The target is a PadR N-terminal domain-containing transcription regulator from Actinomycetes.

Target sequence: MNAKRITAPLLDVLEVLADAFQRDEEPHGWTIMKAIKRSGPTVYGVLERLEEWGWVVGTWEDLPPDENRPRRRFYRLTPNGRVEAAALLAQRRPAAVVAARRSLPGGAV

Starting nanobody, numbered sequentially along the chain: QVQLQESGGGLVQAGGSLRLSCAASGNSSDIKNLGWYRQAPGKEREFVAAILEGDRTIYADSVKGRFTISRDNAKNTVYLQMNSLKPEDTAVYYCASLLTFYWGQGTQVTVSS

Here is the predicted structure of the unmutated complex.
Amino acid sequence: MNAKRITAPLLDVLEVLADAFQRDEEPHGWTIMKAIKRSGPTVYGVLERLEEWGWVVGTWEDLPPDENRPRRRFYRLTPNGRVEAAALLAQRRPAAVVAARRSLPGGAV
Amino acid sequence: QVQLQESGGGLVQAGGSLRLSCAASGNSSDIKNLGWYRQAPGKEREFVAAILEGDRTIYADSVKGRFTISRDNAKNTVYLQMNSLKPEDTAVYYCASLLTFYWGQGTQVTVSS
Repeated sequence: MNAKRITAPLLDVLEVLADAFQRDEEPHGWTIMKAIKRSGPTVYGVLERLEEWGWVVGTWEDLPPDENRPRRRFYRLTPNGRVEAAALLAQRRPAAVVAARRSLPGGAV
Repeated sequence: QVQLQESGGGLVQAGGSLRLSCAASGNSSDIKNLGWYRQAPGKEREFVAAILEGDRTIYADSVKGRFTISRDNAKNTVYLQMNSLKPEDTAVYYCASLLTFYWGQGTQVTVSS
């Protein structure tokens, strides 16, 4: 593999994970799909690549044996993933960085 | 919670230099990746430069070779040395915590001909 391919869906997923990191949260796949309004195959394909790169780690929910529902996989940025996401989003998505922030500094009352 | 305080802005002639400072306070993990953005009147905020964990630096093409970002970890302060300034560098410059999306209040840089 020569170079990592950086696609719009991949940047969208990184934005969600960066926002979740700020809020000390770990979203699962369908939360990510809803946030960026993309299909499951697209989102899970991106997450698989990010895990392969070591930028994201997924952890399966540990359900009791008597729970009768599918396990969820929760995702978070790794330490390396946070550095790489910061670099990519700063350069490729300045508007997304501004839009995802809290109120502007000195936000008016 | 992160607070970012910019300083060092002002009026300078084209070809001149300024050094901006950004003093950061808050959770140490939230201030490891800091950057500078700028916004000229009527334009969107644009990326200028960043310093990341491990002192990795990145620059917008428009400032490469003229601007240098550096950090003093003991003071939790990031600097933007701006040389060979041009009128098109005129903007409000903002310090930001990357990934965690905290912003400073901004400092005005005005480059006159």

Every structure and outcome here is computed by prediction, with nothing measured in a lab.

What does L52I/I58V/L99H do to the starting nanobody? It is predicted to impair binding severely, so the start remains the running best. In CDR2, Leu52 rests against the target's Val83, and Ile58 against its Ala87 and Gln91. In CDR3, Leu99 lies among target Ala18, Phe21, Arg82 and Ala86. A polar histidine may suit that largely nonpolar patch poorly, but the design cannot be placed reliably and no swap is isolated.

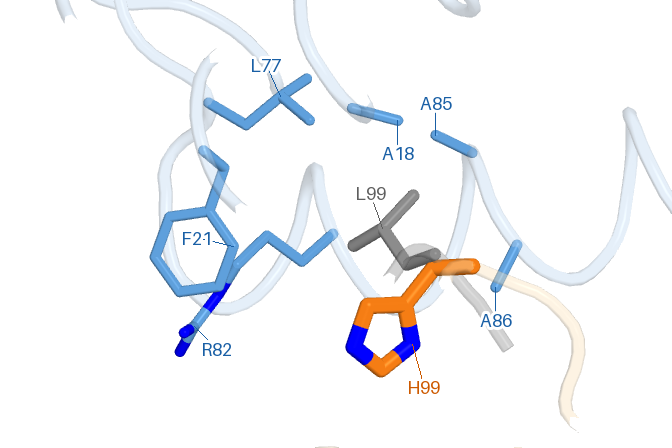
L99H beside target Ala18, Phe21, Arg82 and Ala86, with the old side chain gray, the new one orange and target residues blue. Here and below, any dashes link polar atoms that lie close in one sampled model; the text goes by what most predictions agree on, which may be fewer bonds.

How does L98N fare alone? The modelled interaction gets much weaker, and the swap is dropped. The binder's Leu98, in CDR3, touches Ala86 on a target helix, whereas the asparagine version has no dependable placement. Asparagine is close to leucine in size, so the likely trouble is a polar amide facing a methyl group that offers no hydrogen bond.

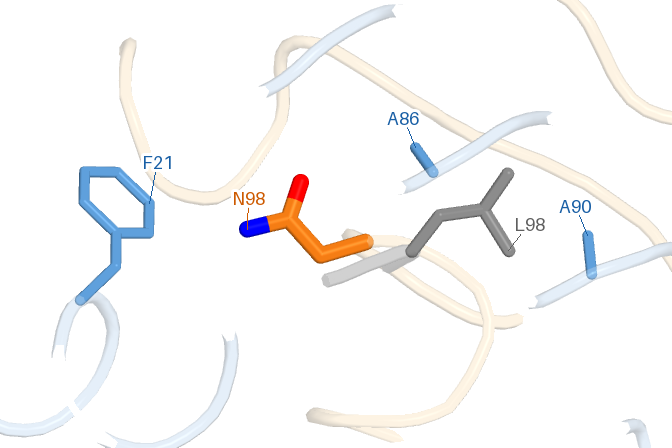
L98N laid onto the earlier pose, near target Phe21, Ala86 and Ala90.

What about L52R/R56K/L99Y? Predicted binding falls sharply, and the start stays. This design puts a charge where the binder met target Val83 and a large ring where it met Ala18 and Phe21. It also replaces CDR2's Arg56, which forms a salt bridge with target Glu84, though lysine keeps the positive charge. With the resulting complex uncertain, any of these could be responsible.

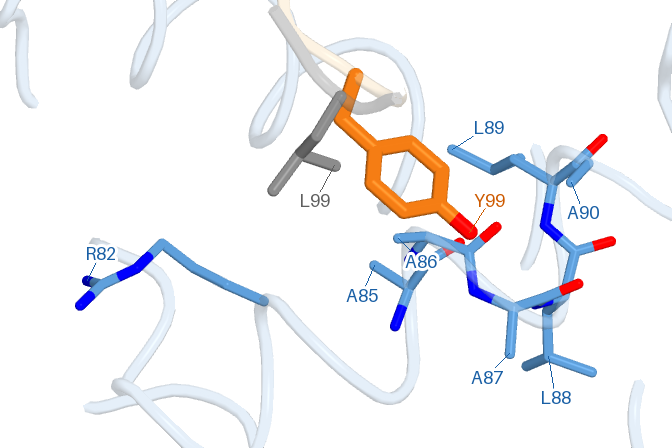
L99Y laid onto the earlier pose, near target Arg82, Ala86 and Leu89.

What follows from K32Q? The modelled interaction is essentially unchanged, and the swap is not kept. Neither lysine nor glutamine at this CDR1 position touches the target consistently, which probably explains why losing the charge matters so little. Elsewhere, the binder's Phe101 loses touch with target Arg101.

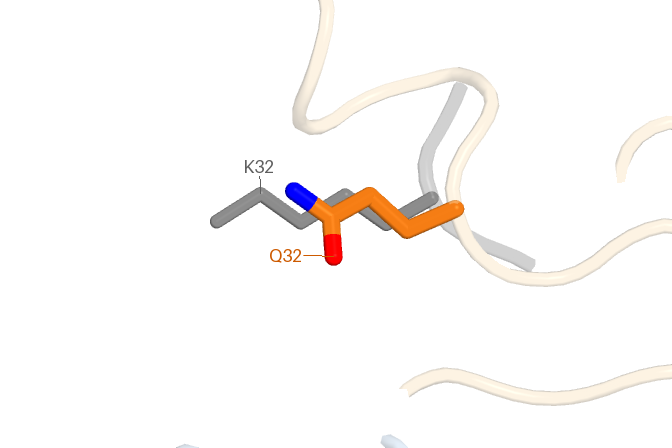
K32Q, with no target residue close enough to be drawn.

And I58T/L99W? This pair is predicted to impair binding and is set aside. Threonine keeps the branched shape of the binder's Ile58 but brings a hydroxyl to the spot facing target Ala87 and Gln91. Tryptophan needs far more room than Leu99 occupies between the target's helices. Either could be costly, and the new contacts are too uncertain to read.

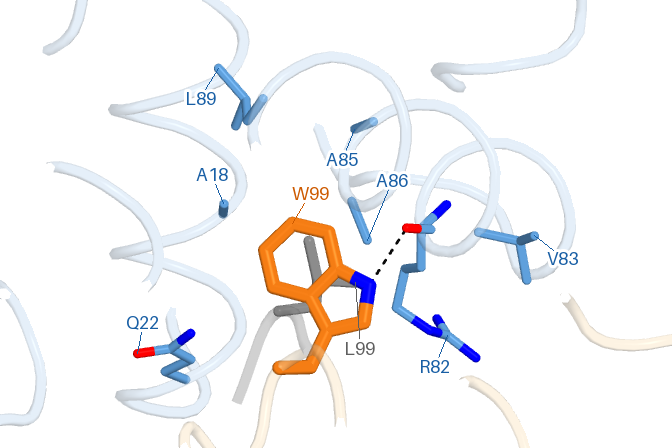
L99W near target Ala18, Gln22, Arg82 and Ala86.

What happens with F101W? The modelled interaction gets stronger, and this design becomes the running best. In CDR3, Phe101 touched target Ala18, Gln22, Val97, Ala100 and Arg101. Tryptophan lies against target Val98 and Arg102 instead, as the nanobody repositions and its framework Trp103 lets go of Val98. The broader ring may suit the valine and the long arginine side chain, although the repositioning could matter as much.

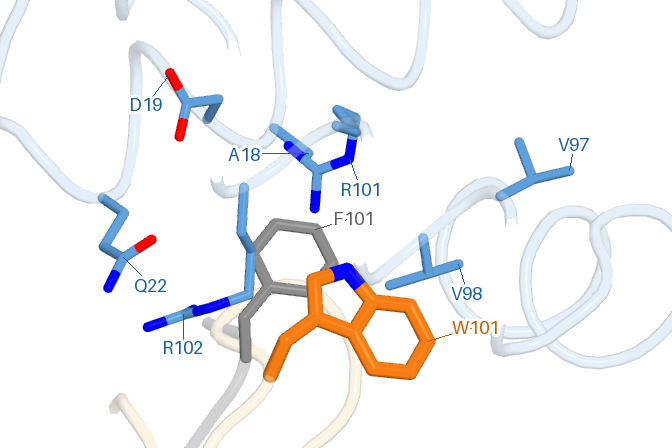
F101W among target Ala18, Gln22, Val97, Val98, Arg101 and Arg102.

How does S28I/T100A/W101R compare? Predicted binding stays about level, so the F101W design holds its place. The binder's position 28, in CDR1, has no regular partner before or after. Its Thr100 touched target Gln22 and made a backbone hydrogen bond to Arg102, while alanine only grazes Gln22. Arginine at 101 finds no lasting replacement for tryptophan's contacts. The nanobody moves and its Trp103 regains target Val98, which may offset these losses.

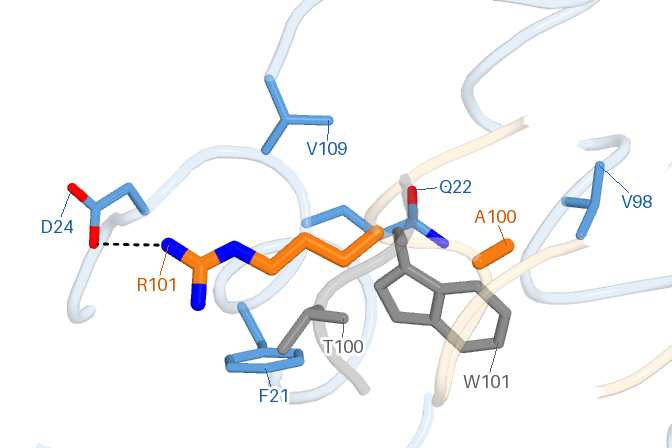
W101R and T100A near target Phe21, Gln22 and Val98, with the old binder laid onto the new pose.

What comes of N33G/L98Y? The modelled interaction weakens greatly, and neither swap is kept. The binder's Asn33, in CDR1, touches target Ala86, and Leu98 now spans Ala86 and Ala90. Glycine removes one side chain from this helix face while tyrosine enlarges the other. That plausibly spoils a close fit, though no trustworthy arrangement emerges to show it.

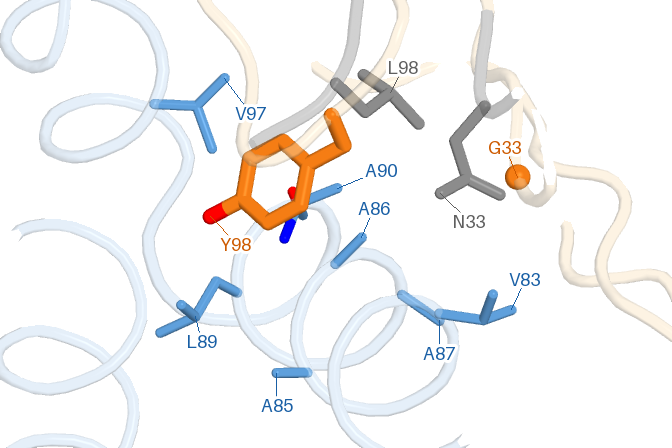
L98Y and N33G near target Ala86, Ala87 and Ala90.

What is the effect of D30N/T100A/Y102V? It is predicted to improve binding, and all three swaps join F101W in the running best. In CDR1, Asp30 had no regular partner, but Asn30 hydrogen-bonds to target Gln22, and neighboring Ser29 now meets Phe21. An amide can donate a hydrogen bond as well as accept one, which may help here.

In CDR3, Ala100 only brushes target Gln22 and Arg102, and the backbone hydrogen bond to Arg102 now comes from Leu99 instead of Thr100. Val102 gives up tyrosine's faint contact with that arginine. The gain belongs to the swaps as a set.

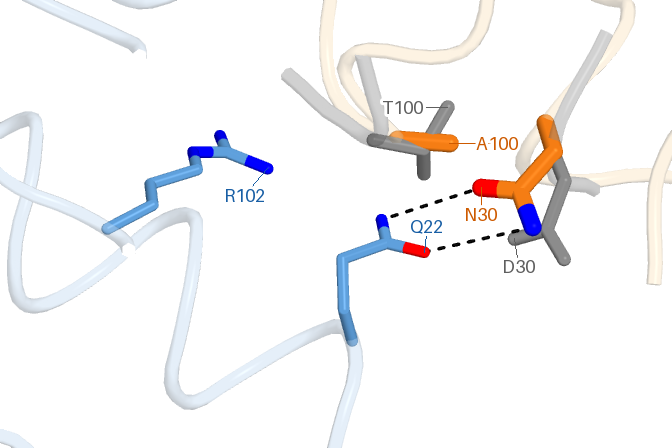
T100A and D30N with target Gln22 and Arg102.

Where does L98Y/W101D lead? To a much weaker modelled interaction, so both swaps are discarded. The binder's Trp101 covers target Ala95, Val98 and Arg102, a surface that a small, charged aspartate probably cannot match. Tyrosine also brings extra bulk to target Ala86 and Ala90. The predicted complex is too doubtful to separate these explanations.

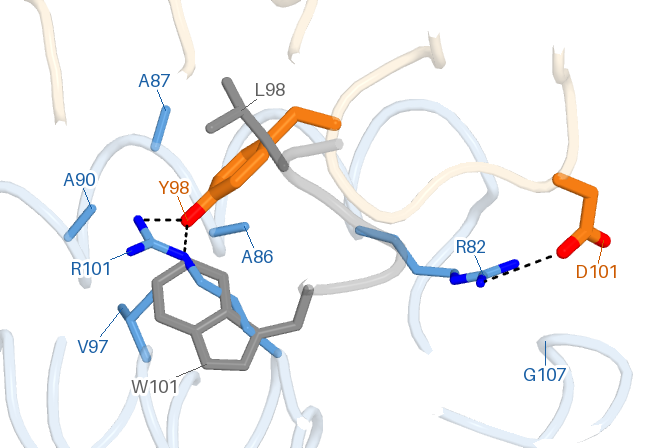
L98Y and W101D near target Ala86, Ala90, Val97 and Arg101.

How do the swaps R56W/I58V/L99P play out? They are predicted to impair binding heavily and are not carried forward. Tryptophan cannot keep the salt bridge to target Glu84, and valine has less reach toward Ala87 and Gln91. Proline restricts the CDR3 backbone and lacks an amide hydrogen, just where Leu99 makes its backbone bond to target Arg102. These remain chemical inferences, since the binder's placement is uncertain.

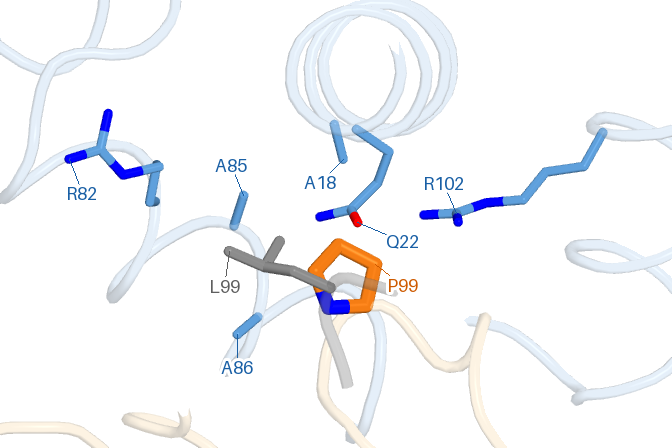
L99P laid onto the earlier pose, near target Arg82, Ala86 and Arg102.

What does I58Y/L98F bring? A large drop in predicted binding leaves the running best as it is. The binder's Ile58 and Leu98 lie along the same target helix, against Ala87 and Gln91 and against Ala86 and Ala90, respectively. Alanines let a partner approach closely, so aromatic rings may hold the nanobody too far off. No reliable model of the complex confirms this.

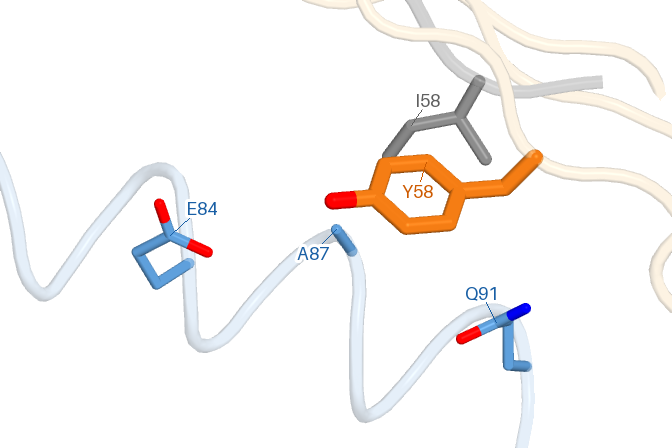
I58Y beside target Glu84, Ala87 and Gln91.

And N33S/I58V/A100V? The modelled interaction gets far weaker, and the set is dropped. The binder's Ser33 only skims target Ala86, and Val58 keeps Gln91 but loses Ala87. Val100 lightly touches target Gln22 and Leu104.

As the nanobody moves, its Phe47 gains target Gln91, and Trp101 and Trp103 gain Val97. However, Ser29 leaves target Phe21, Asn30 loses its bond to Gln22, and Tyr37 leaves Ala95. The looser hold on the helices seems to outweigh the new contacts.

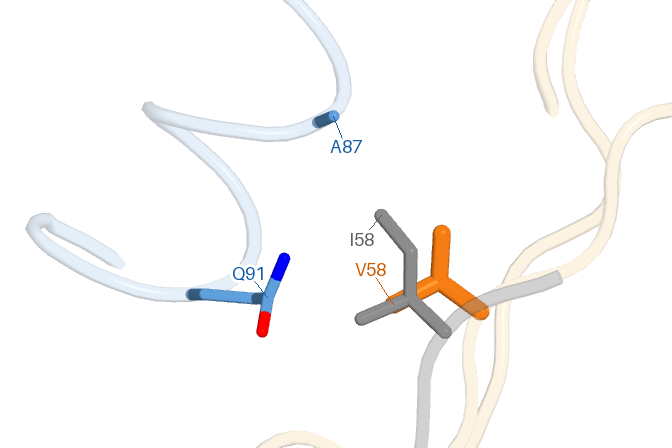
I58V beside target Ala87 and Gln91.

What happens when CDR2 takes L52Y/R56S? Binding is predicted to suffer greatly, so the running best stands. The binder's Leu52 fits against target Val83 and Ala87, where tyrosine may be too large. Serine has neither the length nor the charge to replace Arg56 opposite target Glu84. The prediction settles on no clear arrangement, leaving each swap's share unknown.

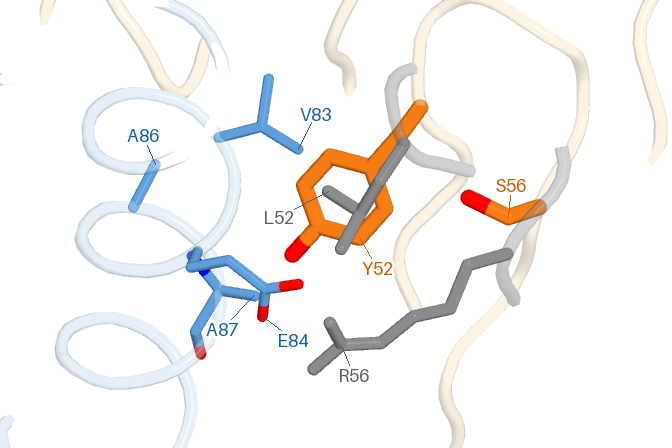
L52Y and R56S near target Val83, Glu84 and Ala87.

How about N33V/L98Y/W101L? Predicted binding is much poorer, and none of these swaps stays. Both binder side chains at target Ala86 change shape, while leucine offers less surface than Trp101 to target Ala95, Val98 and Arg102. The new contacts cannot be trusted. Every design with Tyr98 so far has fared badly, which casts suspicion on it, though it always has company.

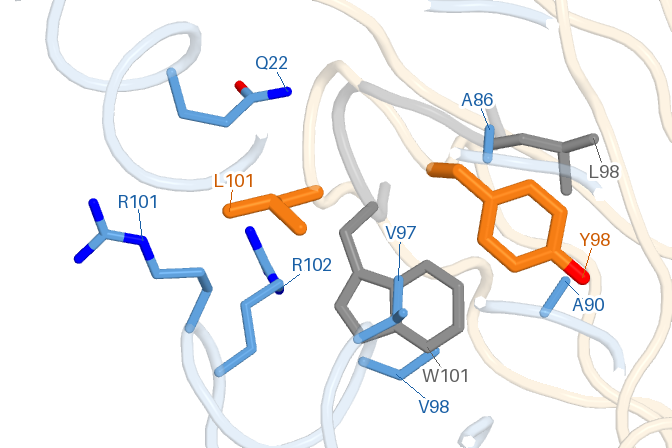
L98Y and W101L near target Ala86, Ala90, Val98 and Arg102.

What does N30D/A100T do? It greatly weakens the modelled interaction and is not adopted. The nanobody sits differently, with Asp30 losing the hydrogen bond to target Gln22 and Thr100 losing alanine's light contacts with Gln22 and Arg102. This design undoes two earlier swaps while keeping Val102. Y102V alone therefore does not explain the earlier gain, and Asn30, Ala100 or both appear to matter.

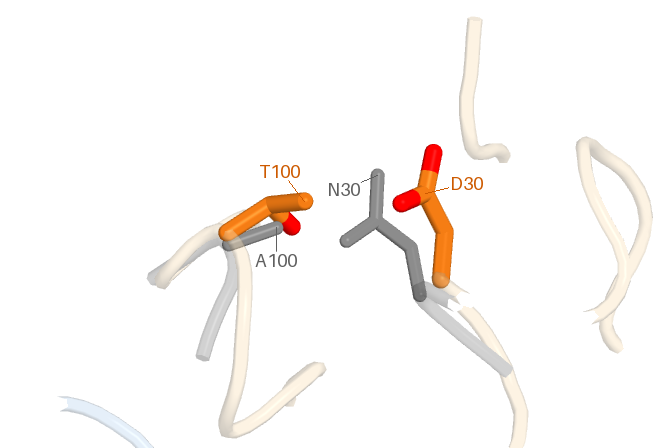
A100T and N30D, with the old binder laid onto the new pose and no target residue close enough to be drawn.

What results from N30Q/R56Y/W101Y? The combination is predicted to impair binding markedly and is left behind. Glutamine keeps the amide that bonds to target Gln22 but carries it farther out. Tyrosine at binder position 56 removes the charge facing target Glu84, and at 101 it offers a smaller ring to Val98. Without a credible placement, the cause stays open.

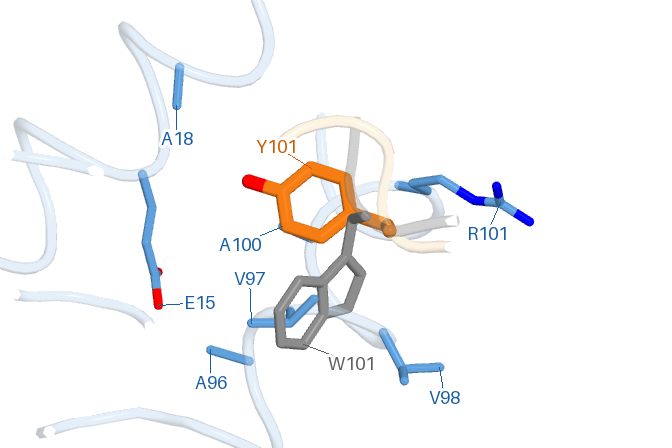
W101Y near target Glu15, Ala18, Val97 and Val98.

How does S28I/W101R fare here? The modelled interaction gets stronger, making this the running best. The binder's Ile28 still has no regular partner. Its Arg101 trades tryptophan's side-chain contacts for salt bridges with target Glu15 and Asp19, lies against Glu15 and Leu89, and forms a backbone-to-backbone hydrogen bond with Val98.

The nanobody resettles. Its framework Tyr37 leaves target Ala95, meets Ala90 and Pro94, and hydrogen-bonds to the Ala90 backbone, while Leu99 loses Ala86 and its bond to Arg102. Charge pairing is the likeliest source of the gain, though arginine is not tested alone. The same swaps brought no gain earlier alongside T100A, so their benefit appears to depend on Asn30, Val102 or both.

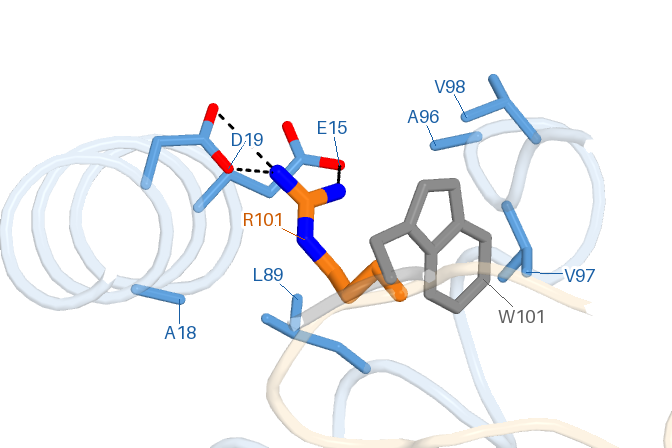
W101R among target Glu15, Asp19, Leu89 and Val98.

What does L98F do alone? It is predicted to impair binding strongly, so leucine stays. Phenylalanine still touches target Ala86 and Ala90, and the binder's Leu99 gains Ala18. However, framework Arg45 loses its hydrogen bonds to the backbone of target Pro94 and Val97, and the binder's Arg101 leaves Leu89. The larger ring seems to keep its own partners while disturbing the fit nearby.

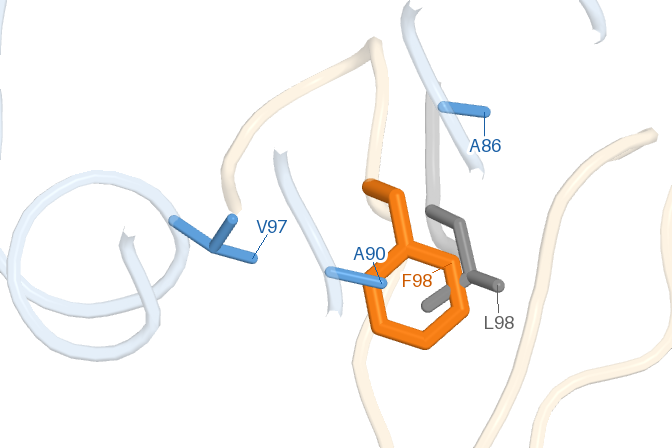
L98F beside target Ala86, Ala90 and Val97.

The best design overall carries S28I/D30N/T100A/F101R/Y102V. Its modelled interface is confident, and it is predicted to bind far better than the start.

Its sequence: QVQLQESGGGLVQAGGSLRLSCAASGNISNIKNLGWYRQAPGKEREFVAAILEGDRTIYADSVKGRFTISRDNAKNTVYLQMNSLKPEDTAVYYCASLLARVWGQGTQVTVSS

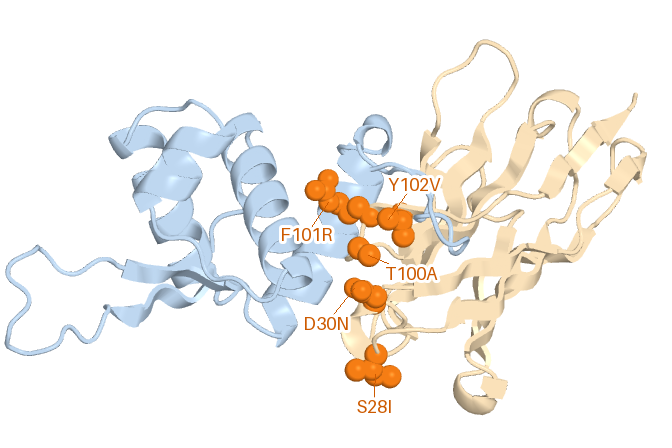
The final complex, with the target pale blue, the binder pale orange and side chains that differ from the start as orange spheres.

For this target, the predictions favor medium-sized aliphatic side chains along the alanine-rich helix: binder Leu52 at Val83 and Ala87, Ile58 at Gln91, and Leu98 at Ala86 and Ala90, with Leu99 reaching Phe21 and Arg82. Asn33 and Phe47 add to the cover on this helix.

Around that core, they favor matched polar partners: the binder's Arg56 opposite Glu84, its Arg101 opposite Glu15 and Asp19, and its Asn30 at Gln22. Small Ala100 and Val102 accompany this arrangement. The framework matters too, with Tyr37, Arg45 and Trp103 hydrogen-bonding to the target's backbone from Ala90 into the Val97 to Ala100 loop.

The clearest thing to avoid is a polar or aromatic replacement for the binder's Leu98, since asparagine and phenylalanine each sharply weaken predicted binding alone. Changes at binder positions 33, 52, 56, 58 and 99 are also disfavored, but that evidence comes only from combined swaps.